Scientist: The surface this antibody Fv covers on its target, a GIY-YIG domain-containing protein, is a stretch of strand along with parts of the surrounding helices and loops.

The target sequence is: MDEFVVYILYSEKFSKNYTGFTSNLIARFNSHNLLETKGYTLKFRPWKVIHVEFFDSKSKAMKREKYLKTGIGRNFIQKLIANQ

The starting heavy and light chains are: VH: EVQLLESGGGLVQPGGSLRLSCAASGFNFELSSMSWVRQAPGKGLEWVSSILPGDSVTYYADSVKGRFTISRDNSKNTLYLQMNSLRAEDTAVYYCARLKLNPNSFFYYPGVWGQGTTVTVSS VL: QAVLTQPASLSASPGASASLTCTLRSGINVGSYYIYWYQQKPGSPPQYLLRYYSDSDKQQGSGVPSRFSGSKDASANAGILLISGLQSEDEADYYCMITRFRGTVFGGGTKLTVL

Folding the sequences together gives this model.
Amino acid sequence: MDEFVVYILYSEKFSKNYTGFTSNLIARFNSHNLLETKGYTLKFRPWKVIHVEFFDSKSKAMKREKYLKTGIGRNFIQKLIANQ
Amino acid sequence: EVQLLESGGGLVQPGGSLRLSCAASGFNFELSSMSWVRQAPGKGLEWVSSILPGDSVTYYADSVKGRFTISRDNSKNTLYLQMNSLRAEDTAVYYCARLKLNPNSFFYYPGVWGQGTTVTVSS
Amino acid sequence: QAVLTQPASLSASPGASASLTCTLRSGINVGSYYIYWYQQKPGSPPQYLLRYYSDSDKQQGSGVPSRFSGSKDASANAGILLISGLQSEDEADYYCMITRFRGTVFGGGTKLTVL
Repeated sequence: MDEFVVYILYSEKFSKNYTGFTSNLIARFNSHNLLETKGYTLKFRPWKVIHVEFFDSKSKAMKREKYLKTGIGRNFIQKLIANQ
Repeated sequence: EVQLLESGGGLVQPGGSLRLSCAASGFNFELSSMSWVRQAPGKGLEWVSSILPGDSVTYYADSVKGRFTISRDNSKNTLYLQMNSLRAEDTAVYYCARLKLNPNSFFYYPGVWGQGTTVTVSS
Repeated sequence: QAVLTQPASLSASPGASASLTCTLRSGINVGSYYIYWYQQKPGSPPQYLLRYYSDSDKQQGSGVPSRFSGSKDASANAGILLISGLQSEDEADYYCMITRFRGTVFGGGTKLTVL
């Protein structure tokens, strides 16, 4: 499978965000929002997906995820959240 | 009110180039995903290219890869399509569209369309 | 085989109903996809009408009359756009669409004539 997804979650109730990447967004989102029994994303349910980006390689997706976790990337995410 | 206005179409010879523009207003352009969709005379709609916000994640249909480049200028609220190595089969009306995210499937779809600009590739 | 197949034309009388089909090719199951519908009048761009996945997961476009509705026929592997109480202004081309990983795929369109 050569499809990878970088995604941004937003918890409107708690004003929290989360950035990750996966090869299966539906399953990963259900893990965050329903099935996980511990971890950061459990604490701030419910989540919604506010942004997705698709890539044809894992390295492109990983590079993009790292960028979104920088100061410039965090500024972009804050703008996305404010536009919600 | 969301408005999209395409321009830059015209008559061009095979192998030639054109740059299409789409002027946007009525929404936060910088934070919007955008797309080009074309329609050949008497034919249906064909997705061409999309660009996401946040530093130029781009996608292309196989039919245009390597020949077309989508870009945006957020300071001018303008979307572009640079079309190189044009072929007769590129003849179409080209529409600009603002994409929306389906919150349940997590895919983007065209929500609002511009009026289109006509590209004719002919000798 | 095209991914989405629509009949080229359909005619119906004012006040009647029209049922427009969008058939997915074998190997792709209609039950797994949102079916999006777009209307295009001559000389104008397409306009988003609605999407349908299931009765509990559907969405009407802004300003689209309730006489437009979506459904699926699983046995025909098809999405359906139903237009009830047909008006002359409903005469248009209608496109179905599905979304995929890297983009969208449109059907060939149906020209609806209201006579």

How should I read the comparisons?

Colleague: Every structure and outcome here is computed rather than measured, with each design judged at its predicted interface. Each variant is compared with the parent, meaning the best design so far. Numbering runs sequentially along each chain and follows no antibody scheme.

Scientist: Take light F101Y, in CDR-L3, where Phe101 rests against target Glu3 and Phe54. What does adding a hydroxyl do?

Colleague: The variant ranks about the same, so the parent stays. Tyrosine touches the same partners, while heavy Leu101 loses contact with target Val49. The hydroxyl seems to add nothing useful to the ring.

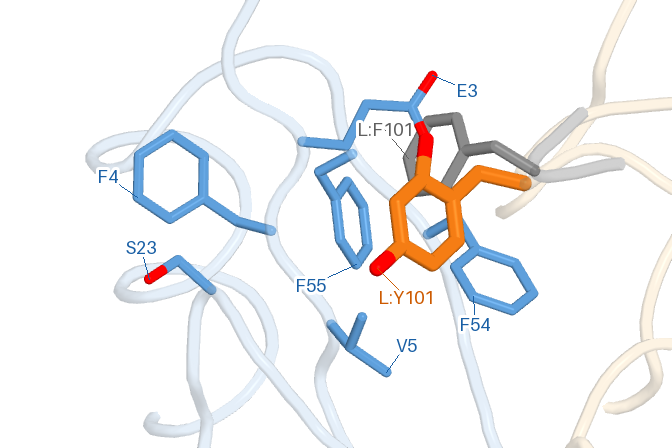
Light F101Y near target Glu3 and Phe54, with the old side chain gray, the new one orange and target residues blue. In every panel, a dashed line is a polar contact in that particular model; the description keeps to bonds found in a majority of the models.

Scientist: And light F101P, replacing that same ring beside target Glu3 and Phe54?

Colleague: It ranks better and becomes the parent. Proline keeps both partners, and heavy Leu31 gains contact with target Leu80. Proline restricts backbone rotation, so it may hold the loop in a suitable shape.

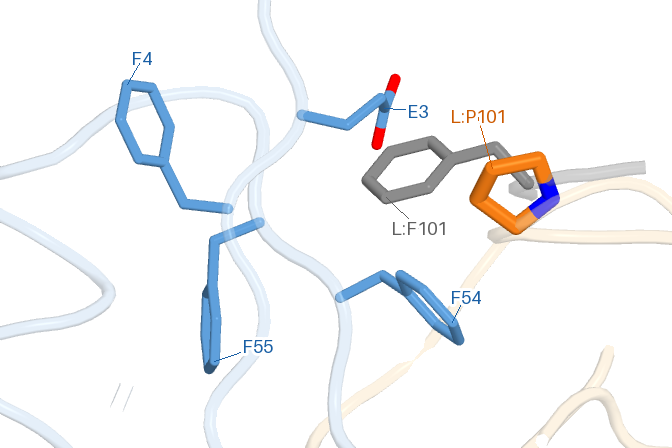
Light F101P beside target Glu3, Phe4, Phe54 and Phe55.

Scientist: In CDR-H2, heavy Asp55 hydrogen-bonds to target Tyr67. How does D55S fare?

Colleague: The predicted effect is neutral, and aspartate stays. Serine bonds to target Arg64 instead, plausibly an even exchange of polar partners.

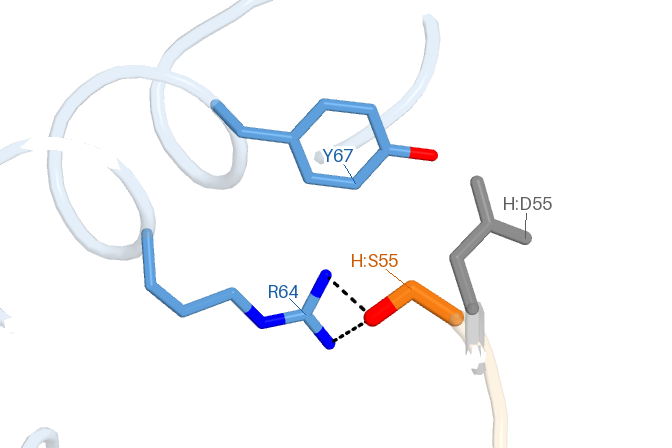
Heavy D55S with target Arg64 and Tyr67.

Scientist: What about heavy D55G, which removes the side chain that reaches target Tyr67?

Colleague: It ranks level with the parent and is not kept. Glycine has no consistent contact with the target, suggesting that the aspartate's hydrogen bond contributes little overall. Polar groups often give up bonds to water to make such contacts.

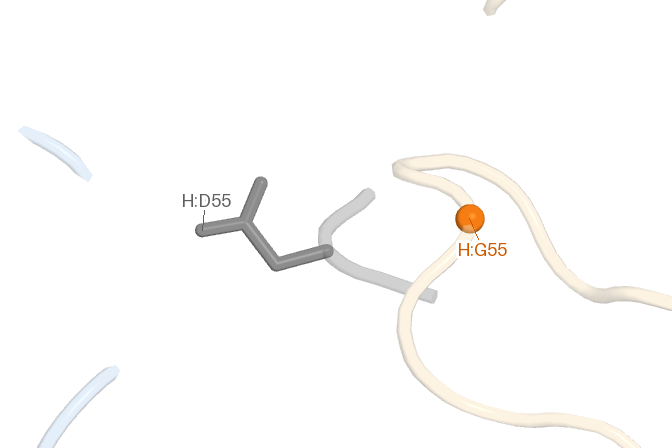
Heavy D55G, with the old binder laid onto the new pose and no target residue close enough to draw.

Scientist: Heavy Phe106, in CDR-H3, sits against target Leu25, Ile26, Phe29 and Val49. What happens with F106K?

Colleague: That edit is predicted to destabilize the complex, so phenylalanine stays. Lysine reaches target Leu25 and Val49 but loses Ile26 and Phe29. A thin, flexible chain probably covers this hydrophobic patch less well than a ring, and its charge may be unwelcome there.

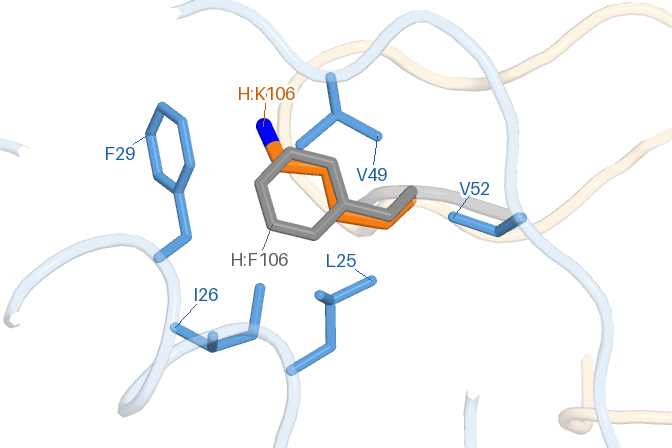
Heavy F106K among target Leu25, Ile26, Phe29 and Val49.

Scientist: Heavy Leu31, in CDR-H1, lies along target helix residues Phe76, Lys79, Leu80 and Asn83. What does L31G do?

Colleague: The ranking hardly moves, and the parent stands. Glycine gives up that packing, but its backbone hydrogen-bonds to target Asn83. Heavy Glu30, Leu52 and Pro53 also gain packing against target Lys79, His51 and Leu80, respectively, which may compensate.

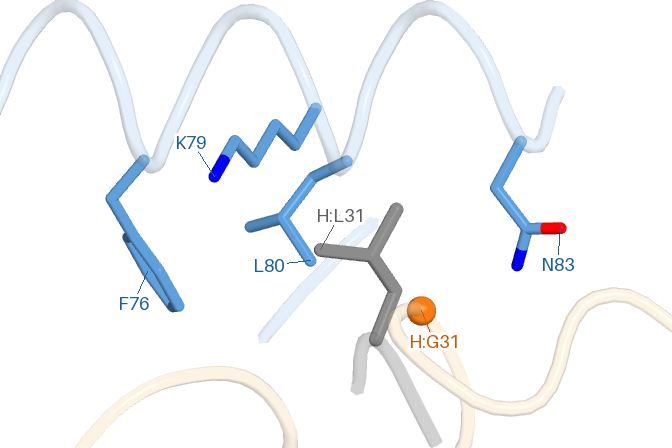
Heavy L31G with target Phe76, Lys79, Leu80 and Asn83.

Scientist: Heavy F106V puts valine where the ring meets target Leu25, Ile26, Phe29 and Val49. How does it compare?

Colleague: It is inferior by the score and is set aside. Like lysine, valine retains only target Leu25 and Val49. Elsewhere, heavy Leu31 loses target Leu80, and heavy Val57 loses target Phe55. Being hydrophobic is apparently not enough; the side chain probably needs to span the patch.

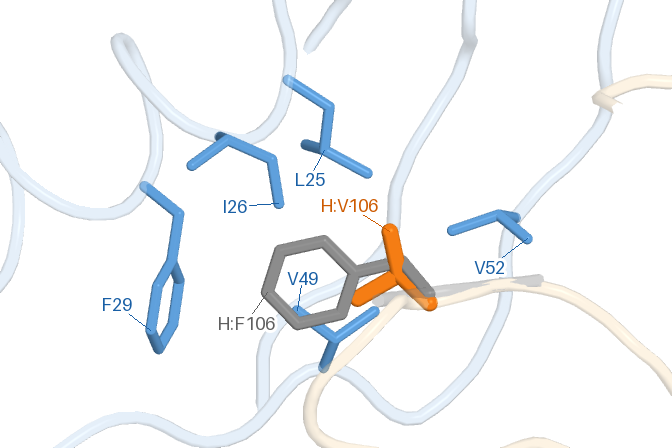
Heavy F106V among target Leu25, Ile26, Phe29 and Val49.

Scientist: Heavy Gly54, in CDR-H2, only grazes target Arg64 and Phe76. What comes of G54M?

Colleague: There is no appreciable predicted change, so glycine remains. Methionine settles against target Phe76, but heavy Leu31 loses its contact with that ring. One contact may simply replace the other.

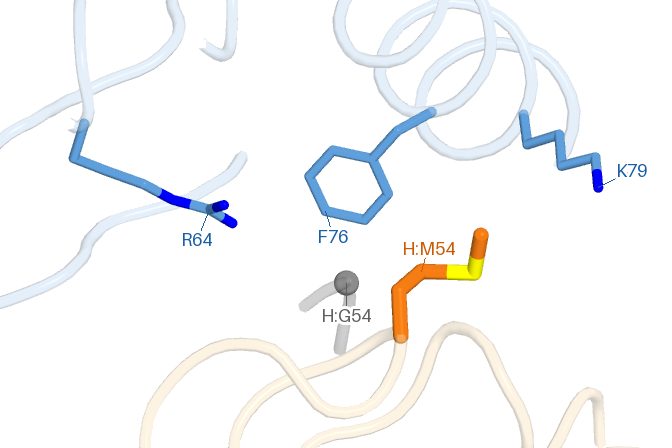
Heavy G54M near target Arg64, Phe76 and Lys79.

Scientist: In CDR-H3, heavy Tyr108 lies against target Val52 and hydrogen-bonds to its backbone and to target His51. What about Y108W?

Colleague: This edit is expected to enhance affinity and is carried forward. Tryptophan keeps the packing and backbone bond at target Val52, though the bond to His51 goes. Its broader ring may cover the strand more fully, but the contacts alone do not explain the gain.

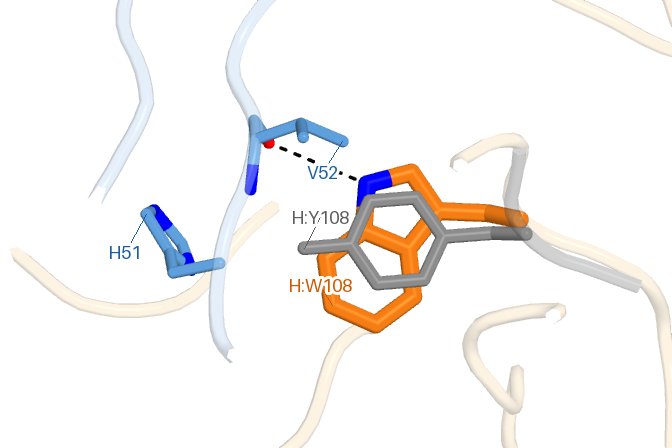
Heavy Y108W beside target His51 and Val52.

Scientist: Light Pro101 touches target Glu3 and Phe54. How does P101D turn out?

Colleague: It ranks worse, and proline is retained. Aspartate loses the packing and puts a negative charge near target Glu3, and the binder shifts its pose. Repulsion between the carboxylates is a likely contributor, along with the loss of proline's rigidity.

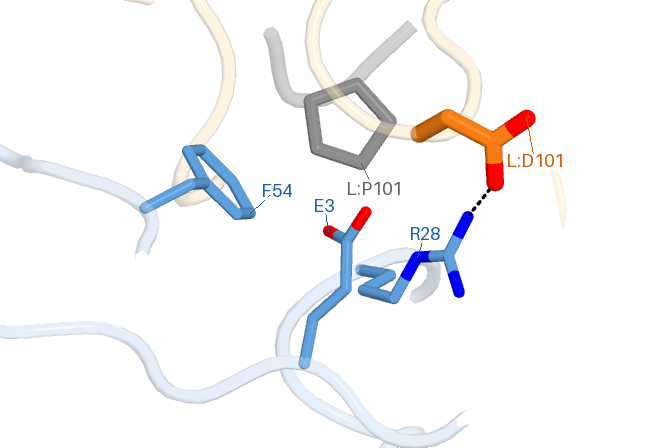
Light P101D with target Glu3, Arg28 and Phe54.

Scientist: And light P101V, at that same spot against target Glu3 and Phe54?

Colleague: The predicted effect is negative, so the parent holds. Valine touches both residues, but neighboring light Arg102 loses its packing against target Phe54. Since phenylalanine, tyrosine and valine all reach the same partners as proline, its advantage plausibly lies in shaping the loop.

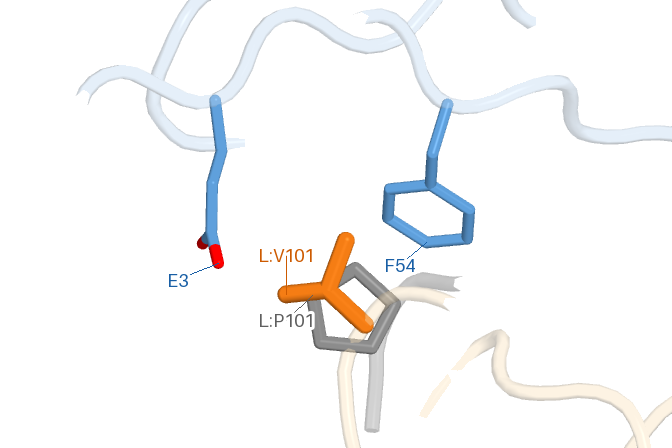
Light P101V beside target Glu3 and Phe54.

Scientist: Light Arg102, also in CDR-L3, forms a salt bridge with target Glu3 and leans on target Phe54. What does R102W do?

Colleague: The two designs are comparable by the score, and arginine stays. Tryptophan spreads over target Glu3, Phe54, Phe55 and Asp56. The wider packing may roughly repay the lost salt bridge.

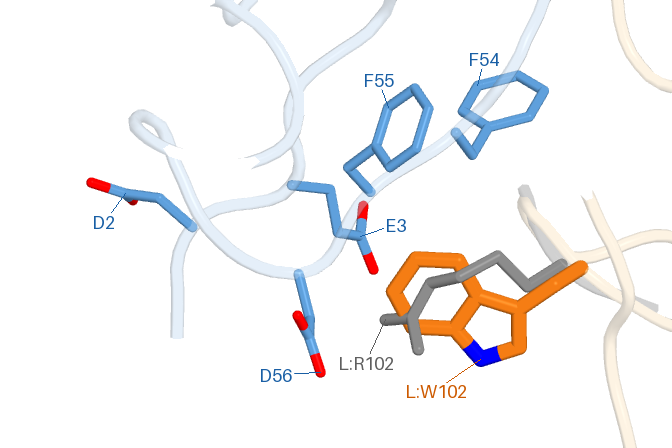
Light R102W near target Glu3, Phe54, Phe55 and Asp56.

Scientist: In the current parent, heavy Asp55 still bonds to target Tyr67. How does D55S fare in this background?

Colleague: Again it ranks about the same and is not adopted. This time serine merely brushes target Arg64, further suggesting that little depends on a side-chain hydrogen bond here.

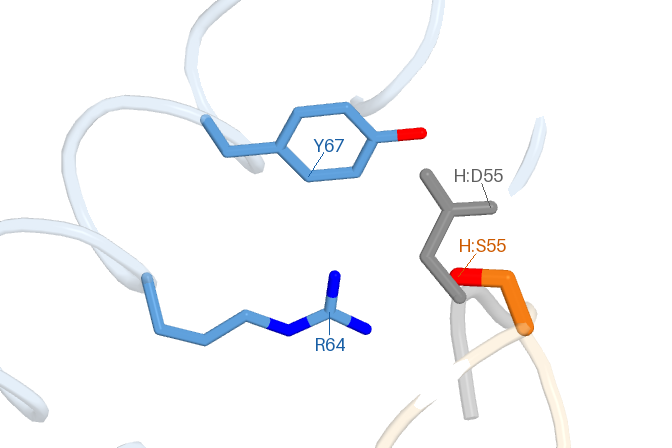
Heavy D55S alongside target Arg64 and Tyr67.

Scientist: Consider heavy S56G/V57P, in CDR-H2. Ser56 has no persistent target contact, while Val57 meets target Glu53 and Phe55. What is the result?

Colleague: The pair is predicted to stabilize the complex, and both edits enter the parent. Glycine lightly contacts target Glu53 and Arg64, proline keeps valine's partners, and heavy Trp108 gains packing against target His51. Glycine permits unusual backbone angles while proline restricts motion, so together they may favor a turn that fits. Neither edit appears alone, so the credit cannot be divided.

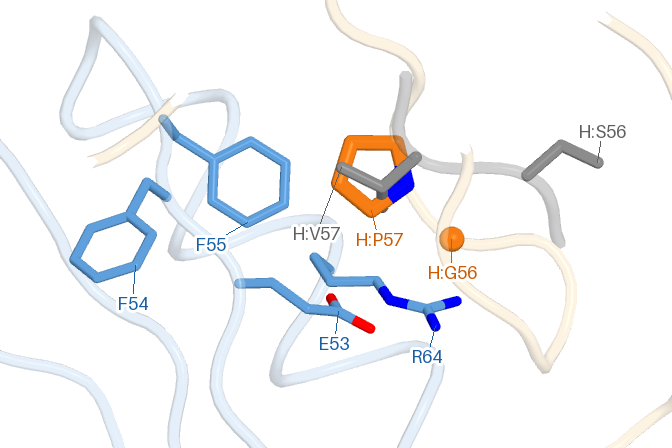
Heavy S56G/V57P with target Glu53, Phe54, Phe55 and Arg64.

Scientist: Heavy L31E puts a charge where leucine meets target Phe76, Lys79, Leu80 and Asn83. What follows?

Colleague: Predicted affinity is essentially unchanged, and leucine is kept. Glutamate loses target Phe76, still lies against Lys79 and Leu80, and hydrogen-bonds to Asn83. Heavy Asn28 gains a bond to that asparagine too. Polar contacts seem to offset the reduced hydrophobic packing.

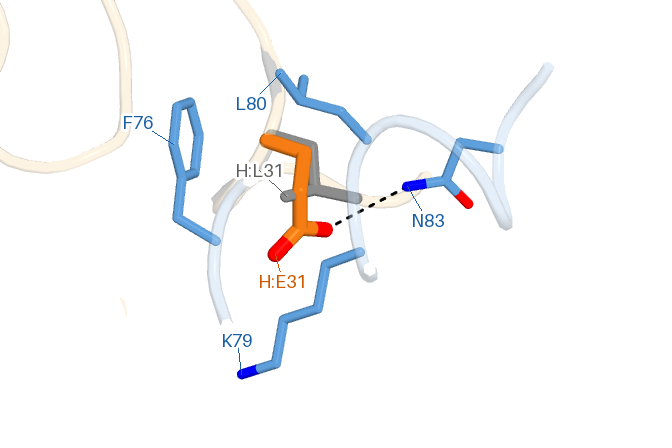
Heavy L31E alongside target Phe76, Lys79, Leu80 and Asn83.

Scientist: Heavy Phe107, in CDR-H3, contacts target Phe54. How does F107L compare?

Colleague: It is superior by the score and becomes the parent. Leucine contacts the same target ring. A smaller hydrophobic side chain may fit more easily where several binder residues converge, though the unchanged partner leaves the reason uncertain.

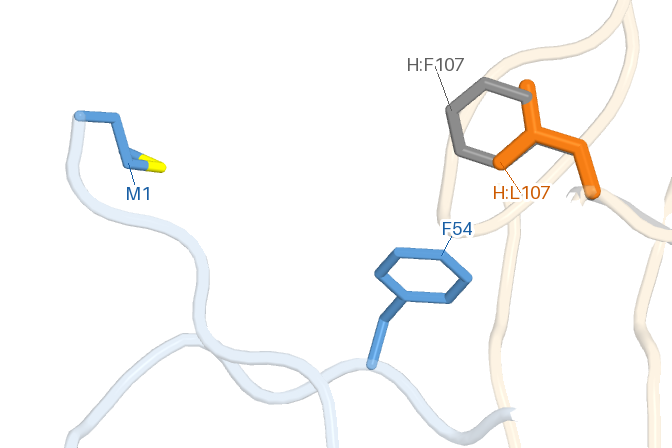
Heavy F107L near target Met1 and Phe54.

Scientist: Heavy Asn28, in CDR-H1, makes only glancing contact with target Asn83. What about N28Q?

Colleague: Its predicted effect is negligible, leaving the parent in place. The longer glutamine rests against target Asn83, but this contact near the end of the target chain appears to be worth little.

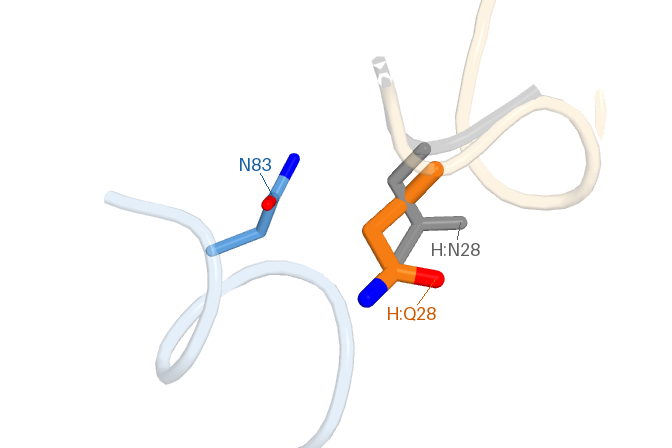
Heavy N28Q beside target Asn83.

Scientist: Which design comes out best overall?

Colleague: The one carrying light F101P and heavy S56G/V57P/F107L/Y108W. It ranks far better than the start, and its interface is predicted with confidence.

Its sequences are: VH: EVQLLESGGGLVQPGGSLRLSCAASGFNFELSSMSWVRQAPGKGLEWVSSILPGDGPTYYADSVKGRFTISRDNSKNTLYLQMNSLRAEDTAVYYCARLKLNPNSFLWYPGVWGQGTTVTVSS VL: QAVLTQPASLSASPGASASLTCTLRSGINVGSYYIYWYQQKPGSPPQYLLRYYSDSDKQQGSGVPSRFSGSKDASANAGILLISGLQSEDEADYYCMITRPRGTVFGGGTKLTVL

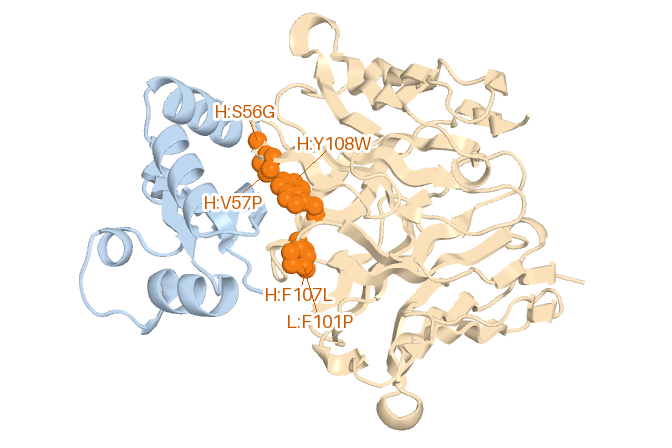
The whole final complex, with the target pale blue, the binder pale orange and side chains that differ from the start as orange spheres.

Scientist: So what does this target want from a binder?

Colleague: The predictions favor hydrophobic coverage of the strand and the nearby helical patch, supported by hydrogen bonds to the strand's backbone. In CDR-H3, that means a ring at heavy Phe106 spanning target Leu25, Ile26, Phe29 and Val49, a leucine at heavy 107 against target Phe54, and a tryptophan at heavy 108 that covers target His51 and Val52 and bonds to the latter's backbone. Heavy Leu101 lies against target Val49 and Ile50, heavy Tyr59 bonds to the backbone of target Phe54, and heavy Glu30 pairs with target Lys79, although no variant tests their importance.

The predictions also favor residues that can shape loops: proline at light 101, and the glycine and proline pair at heavy 56 and 57. There is more freedom at heavy 28, 31, 54 and 55 and at light 102, where the alternatives tried alter contacts without moving the ranking.

What they disfavor is replacing the ring at heavy 106 with a short or charged side chain, or giving up light Pro101, whether for valine or for an acidic residue next to target Glu3.